User: The target is a putative nucleic acid-binding protein from Chamaesiphon that contains a PIN domain.

Its sequence, possibly just one domain, is: MSIWILDTDHLSLLHRENSQLIERLSLHQQDRVVITIVTAEEQLRGRLSVISKASDPKSKTSLSLAYQNLRLTIESLQEFEQIDFDLEAESIYHQLRQQKIRIGTQDLRIASIALANQATLLTRNYRDFSQVPNLIIDDWTRADR

The starting 68-residue minibinder is: MTAKFLILLFKMAANDMAEEKGLDELSPEVQALYEEFKRKAEKIKDIRKVAKLYKEFEKRLKEIMKRE

Modelled complex:
Amino acid sequence: MSIWILDTDHLSLLHRENSQLIERLSLHQQDRVVITIVTAEEQLRGRLSVISKASDPKSKTSLSLAYQNLRLTIESLQEFEQIDFDLEAESIYHQLRQQKIRIGTQDLRIASIALANQATLLTRNYRDFSQVPNLIIDDWTRADR
Amino acid sequence: MTAKFLILLFKMAANDMAEEKGLDELSPEVQALYEEFKRKAEKIKDIRKVAKLYKEFEKRLKEIMKRE
Repeated sequence: MSIWILDTDHLSLLHRENSQLIERLSLHQQDRVVITIVTAEEQLRGRLSVISKASDPKSKTSLSLAYQNLRLTIESLQEFEQIDFDLEAESIYHQLRQQKIRIGTQDLRIASIALANQATLLTRNYRDFSQVPNLIIDDWTRADR
Repeated sequence: MTAKFLILLFKMAANDMAEEKGLDELSPEVQALYEEFKRKAEKIKDIRKVAKLYKEFEKRLKEIMKRE
């Protein structure tokens, strides 16, 4: 049984290239296709940012749609198994931080979770994540894969 | 992945498109499309068939939003 971690960009890209990613997801029903708690945090932060923008009295952004999308996001995240940033992931994270790996701390935390679980990380960001030793990366948003 | 996830995703995609156009809510035509998708998706047990239905309905959604 393989473990596939959807990076934040894969969840975000569902709104753009939904059919290919959705089809790939449907073909892996016997595998564990999961997200990380770090990706959940990033998704929620994005919705909170829109609510903050909509709260400006000069904004034309709909506050009611922003809150509706927050609720929908909370519900949708619960449709995935979410893997925690546990002590093993934290240990790996600190080891990787001592190396000169030029990726953001949130991405490094996601990579650490993937390594701790011997999982394949599904991401469009090959350039950044390829810097992480021993990390297995793939991209399900590409039609030819 | 579940049919429920795809139903939620469709609604979020519609809301995002409406917000981009400066709307406060979905048009009656878009809301009707969402309800039709939800109704059909809830009755299908094979997630691969739901995924294909999603693709069909996403195309229809984009066509409606292009006209609006």

Where does it sit?

Reply: The binder's first helix lies along a mostly helical face of the target, running from Leu14, Ile22 and Glu79 past Leu72 and Asn69 to Leu65 and Thr61. Its third helix sits near the target's Ser19, Ser26 and Gln29. All structures and binding changes here are computed, not measured.

User: Each mutant alters the running best, initially the starting binder. Label threonine 2 to asparagine plus aspartate 16 to tryptophan as gain, loss or neutral.

Reply: Neutral, as predicted. Position 2 loses its hydrogen bond to the target's Glu79. Trp16 gives up a salt bridge to the target's Arg47 and a hydrogen bond to Asn69, resting against its Arg16 and Glu17 instead. New contacts may offset the losses.

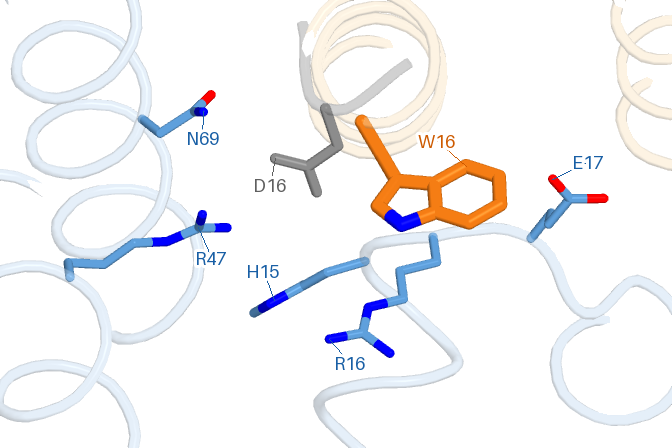
Aspartate 16 to tryptophan near target Arg16, Glu17, Arg47 and Asn69, with the old side chain gray, the new orange and target residues blue. Dashes in these pictures mark polar contacts in a single prediction; a bond that most other predictions lack is treated as absent in the text.

User: Say whether asparagine 15 to glutamate with isoleucine 47 to valine raises binding.

Reply: It doesn't; predicted binding falls. The binder's Asn15 hydrogen-bonds to the target's Gln68 and Asn69, whereas glutamate, lacking a donor group, only leans on Leu65 and Leu72. Val47 also loses the target's Ser26, so the blame is uncertain.

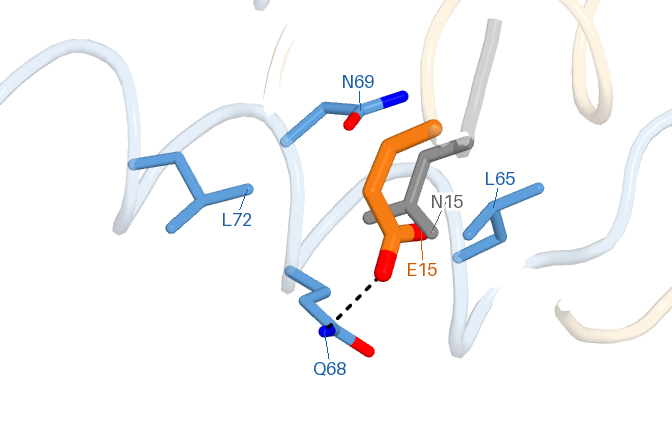
Asparagine 15 to glutamate beside target Leu65, Gln68, Asn69 and Leu72.

User: How do leucine 6 to proline and lysine 11 to arginine change binding?

Reply: They erode it in the model. Arg11 keeps the target's Leu72 and adds a hydrogen bond to Gln68, but Pro6 loses the target's Ile22. Proline may also disturb the first helix.

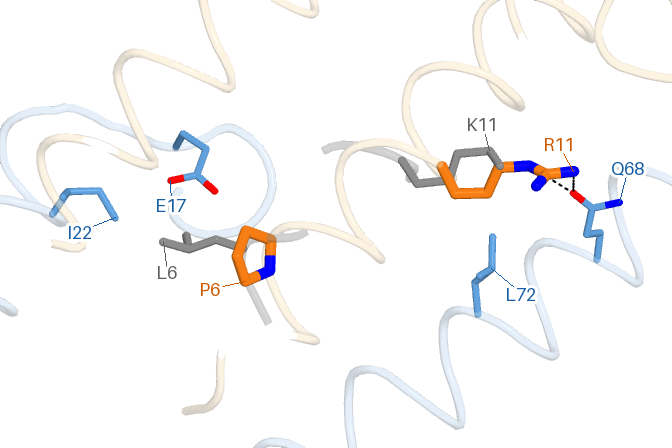
Leucine 6 to proline and lysine 11 to arginine with target Ile22, Gln68 and Leu72.

User: Would leucine 8 to aspartate with lysine 62 to leucine bind any differently from the running best?

Reply: Yes, far more weakly, by prediction. Leu8 lies against the target's Glu75 and Ser76, while aspartate shifts to Leu72 and puts a negative charge near Glu75. Position 62 stays off the interface, making position 8 the likelier cause.

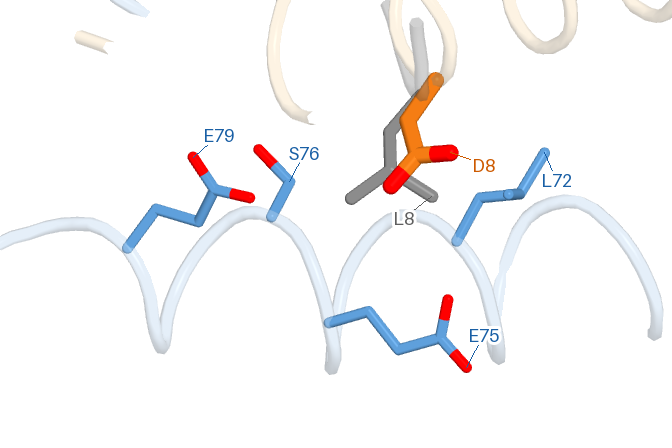
Leucine 8 to aspartate among target Leu72, Glu75, Ser76 and Glu79.

User: Is asparagine 15 to glutamate plus aspartate 16 to tryptophan a gain, a loss or neutral?

Reply: A large predicted loss. No reliable bound arrangement emerges, so the new contacts are unknown. Both original residues hydrogen-bond to the target's Asn69, and removing them together may leave this stretch unanchored.

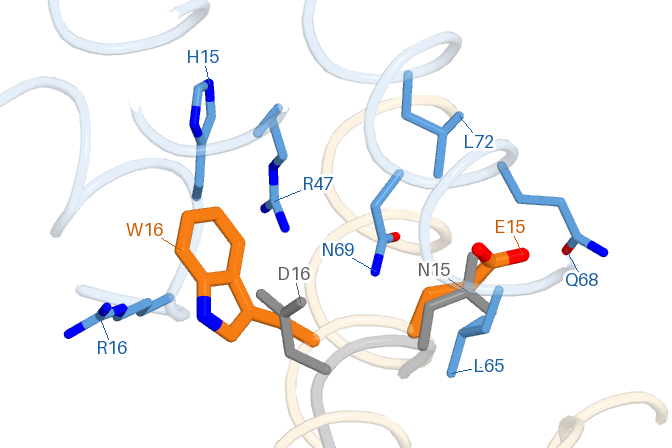
Asparagine 15 to glutamate and aspartate 16 to tryptophan with target Arg47, Gln68 and Asn69.

User: Does lysine 11 to phenylalanine with asparagine 15 to lysine raise binding?

Reply: It doesn't; computed binding drops sharply, and the binder's placement is again uncertain. Lys11's contact with the target's Leu72 and Asn15's bonds to Gln68 and Asn69 are both at stake. Every mutant replacing Asn15 so far fares worse, suggesting its short amide matters.

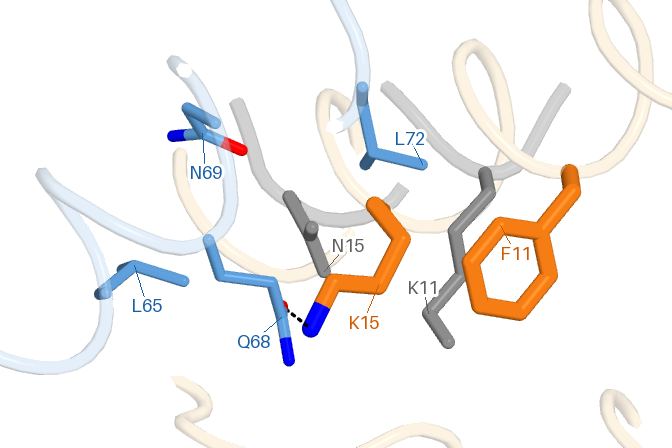
Lysine 11 to phenylalanine and asparagine 15 to lysine near target Gln68, Asn69 and Leu72.

User: Explain briefly what phenylalanine 5 to leucine and isoleucine 47 to glutamate do.

Reply: They leave predicted binding about as is. Leu5 keeps the target's Ser76, Glu79 and Phe80 but loses Leu14, which the binder's Met1 picks up. Glu47 retains the target's Gln29 but not Ser26. An aromatic ring seems optional at position 5.

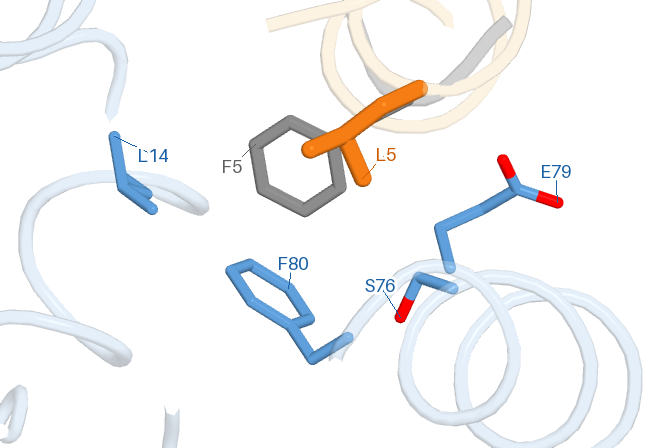
Phenylalanine 5 to leucine against target Leu14, Ser76, Glu79 and Phe80.

User: Would methionine 12 to serine with glutamate 58 to lysine make any difference?

Reply: Yes, expected binding is much weaker, with no trustworthy model of the complex. Met12 rests on the target's Leu72 and Thr73, while Glu58 only grazes its Ser19. Small, polar serine plausibly leaves a gap, though neither mutation is isolated.

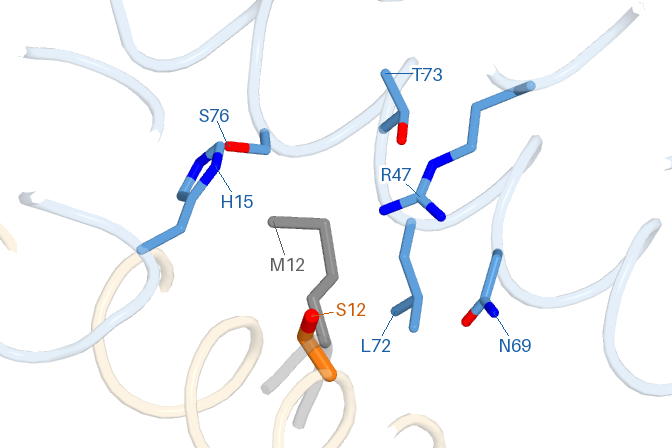
Methionine 12 to serine near target Asn69, Leu72 and Thr73.

User: Label leucine 8 to lysine plus leucine 23 to methionine.

Reply: A large loss in the prediction. Lys8 loses the target's Ser76 and forms a salt bridge with Glu79, while the binder's Lys4 loses its own bridge there. Position 23 stays peripheral. Mutants with either charge at position 8 fare badly, suggesting a preference for nonpolar packing.

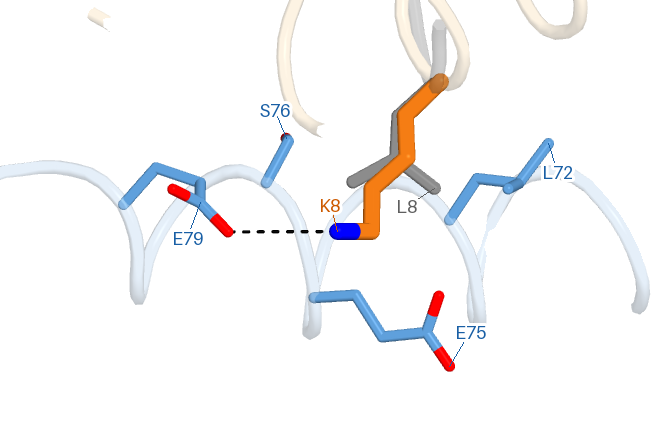
Leucine 8 to lysine beside target Leu72, Glu75, Ser76 and Glu79.

User: Say whether leucine 23 to threonine with aspartate 24 to glutamate improves binding.

Reply: It doesn't; it lowers modelled binding. These loop positions only skim the target around Ser62 and Leu65, before and after, so the contacts don't explain the drop.

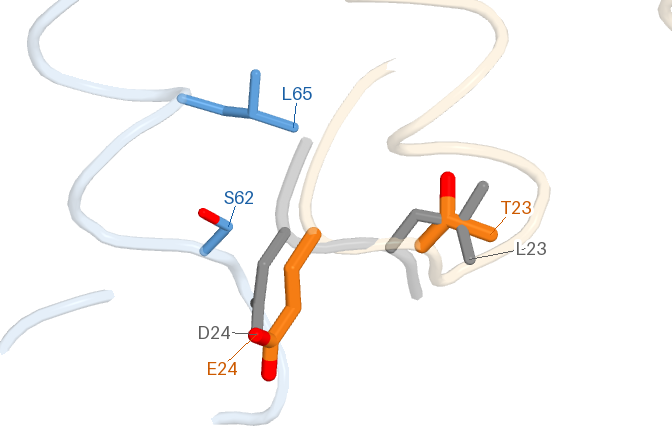
Leucine 23 to threonine and aspartate 24 to glutamate near target Ser62 and Leu65.

User: How do glutamate 19 to lysine and alanine 51 to leucine affect binding?

Reply: They weaken it, by prediction. Lys19 extends from the target's Thr61 to Val50 and Leu65, and Leu51 settles on Ile22, but the binder's Met1 and Ile47 lose contacts. A charge near nonpolar residues, or crowding at position 51, could be responsible.

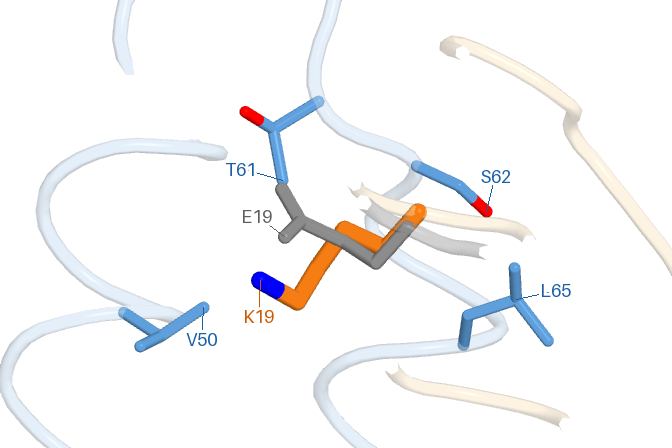
Glutamate 19 to lysine with target Val50, Thr61 and Leu65.

User: Would glutamate 19 to phenylalanine with aspartate 24 to glutamine differ from the running best?

Reply: No, predicted binding is essentially the same. Phe19 keeps the target's Thr61 and adds Val50 and Ser62, while Gln24 makes a backbone hydrogen bond to Ser62. The extra contacts bring no evident benefit.

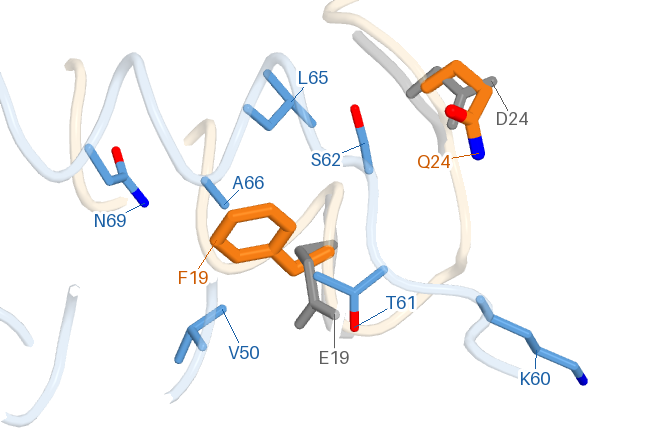
Glutamate 19 to phenylalanine and aspartate 24 to glutamine near target Val50, Thr61 and Ser62.

User: Gain, loss or neutral for aspartate 16 to glutamate plus isoleucine 47 to methionine?

Reply: Neutral in the model. Glu16 preserves the salt bridge to the target's Arg47 but not the bond to Asn69, and Met47 loses Ser26 and merely brushes Gln29. Those lost contacts appear dispensable here.

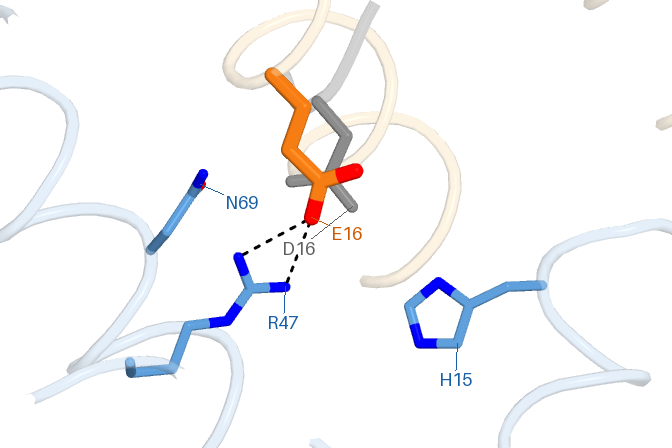
Aspartate 16 to glutamate beside target Arg47 and Asn69.

User: Does alanine 18 to histidine with leucine 23 to histidine raise binding?

Reply: It doesn't; expected binding declines. Both positions remain marginal to the target's Leu65, so contacts offer no explanation. Every mutant replacing Leu23 fares worse, so it might support the binder's own shape.

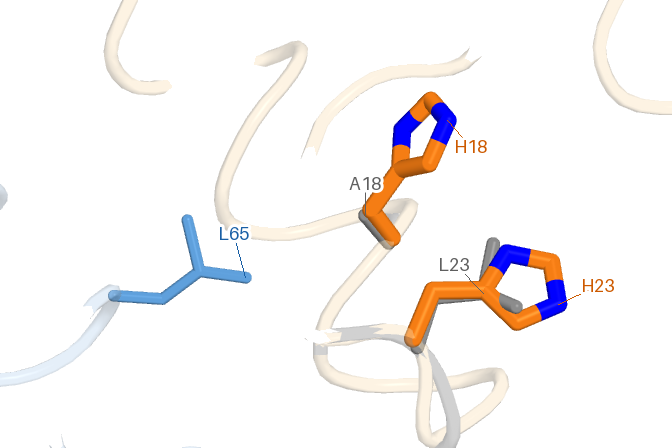
Alanine 18 to histidine and leucine 23 to histidine near target Leu65.

User: What do leucine 9 to isoleucine and isoleucine 47 to threonine do?

Reply: They leave computed binding roughly unchanged. Ile9 keeps the target's His15 but loses Leu14, and Thr47 keeps Ser26 while hydrogen-bonding to Gln29. Binder position 47 seems to accept varied chemistry.

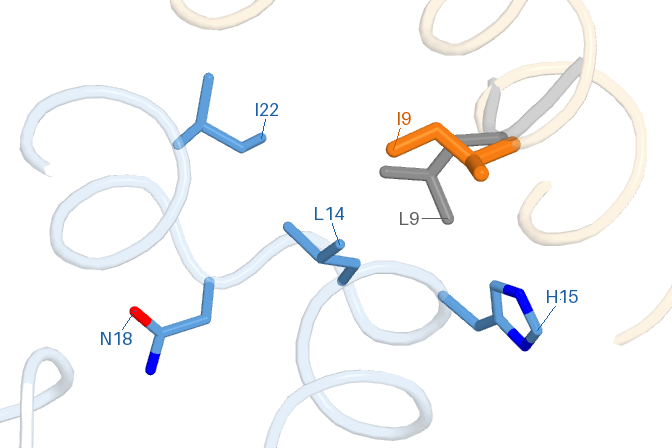
Leucine 9 to isoleucine with target Leu14, His15 and Ile22.

User: Would methionine 12 to tryptophan with aspartate 24 to lysine bind differently?

Reply: Yes, far more weakly in the prediction. Trp12 keeps the target's Thr73 and reaches His15, Arg47 and Ser76, but leaves Leu72, and the binder's Asp16 loses its bond to Asn69. Lys24 makes a backbone hydrogen bond to the target's Ser62, as glutamine does in a neutral mutant, so tryptophan's bulk is the stronger suspect.

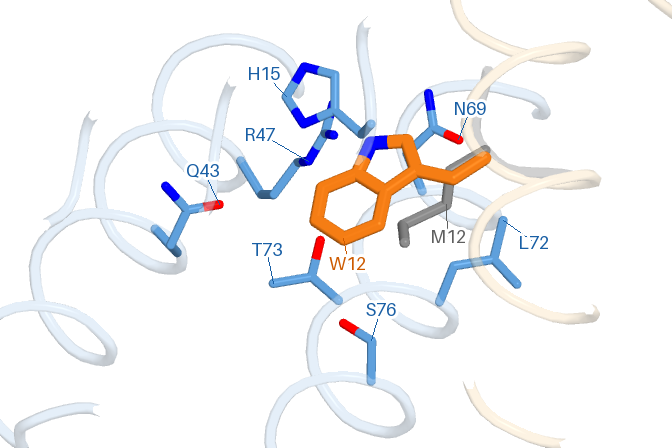
Methionine 12 to tryptophan among target His15, Arg47, Leu72, Thr73 and Ser76.

User: Label lysine 4 to arginine plus glutamate 58 to lysine.

Reply: A predicted gain, and this mutant becomes the running best. Arg4 keeps the salt bridge to the target's Glu79 and adds one to Glu75. Position 58, formerly almost out of reach, now pairs with the target's Glu17. Both suit these acidic patches, and either could contribute. Lys58's presence here also suggests that serine is the problem in their earlier pairing.

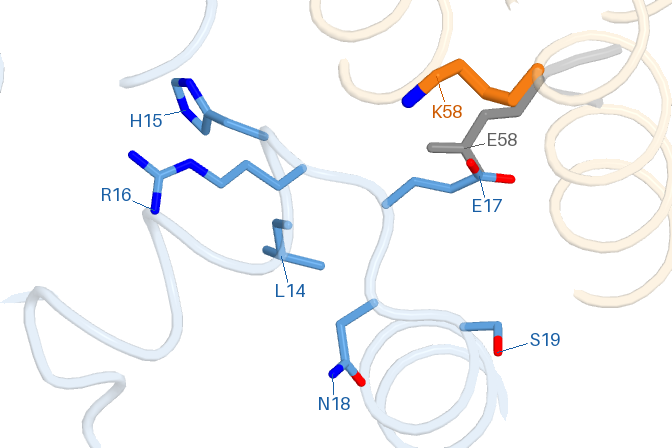
Glutamate 58 to lysine near target His15, Glu17 and Ser19.

User: Say whether methionine 12 to isoleucine with glutamate 19 to methionine raises binding.

Reply: It does, by a large predicted margin, and both are carried forward. Ile12 keeps the target's Leu72 and trades Thr73 for Asn69, with packing and a backbone hydrogen bond. Met19 spreads from the target's Thr61 onto Val50, Leu65 and Ala66, a largely nonpolar patch that plausibly suits a flexible, uncharged chain better than lysine or a rigid ring. The binder's Arg48 also gains a salt bridge to the target's Glu23. Neither mutation can take sole credit.

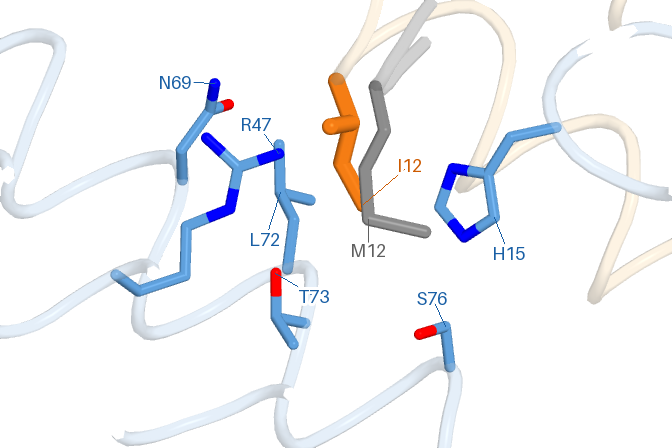
Methionine 12 to isoleucine beside target Asn69, Leu72 and Thr73.

User: Which design is best overall?

Reply: That last mutant, combining Arg4, Ile12, Met19 and Lys58. It is predicted to bind far better than the start, with a confidently modelled interface.

Its sequence is: MTARFLILLFKIAANDMAMEKGLDELSPEVQALYEEFKRKAEKIKDIRKVAKLYKEFKKRLKEIMKRE

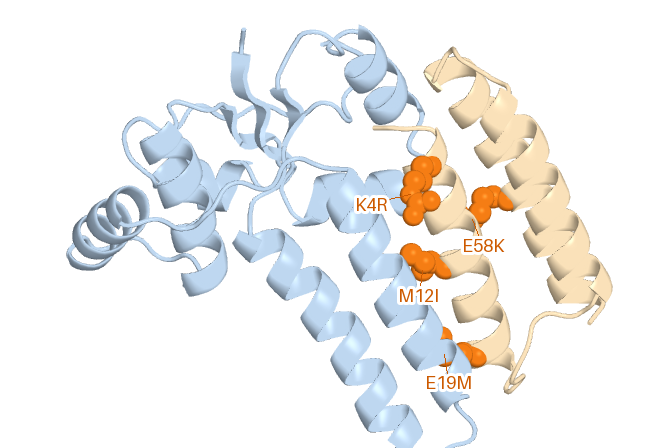
The whole final complex, with the target pale blue, the binder pale orange and side chains differing from the start as orange spheres.

User: What does this target want from a binder?

Reply: The predictions favor a first helix with nonpolar side chains of moderate size: Leu8 against the target's Glu75 and Ser76, Ile12 against Asn69 and Leu72, and Met19 over Val50 and Leu65. Position 5 accepts phenylalanine or leucine near the target's Phe80. They also favor keeping Asn15 for its hydrogen bonds to the target's Gln68 and Asn69, and positive charges at binder positions 4 and 58, facing Glu75, Glu79 and Glu17. Binder positions 16 and 47 look more forgiving.

Since mutations come in pairs, individual effects are inferred. Still, the predictions argue against charge at position 8 or 15, a tiny or very bulky residue at 12, proline at 6, and replacing the binder's Leu23.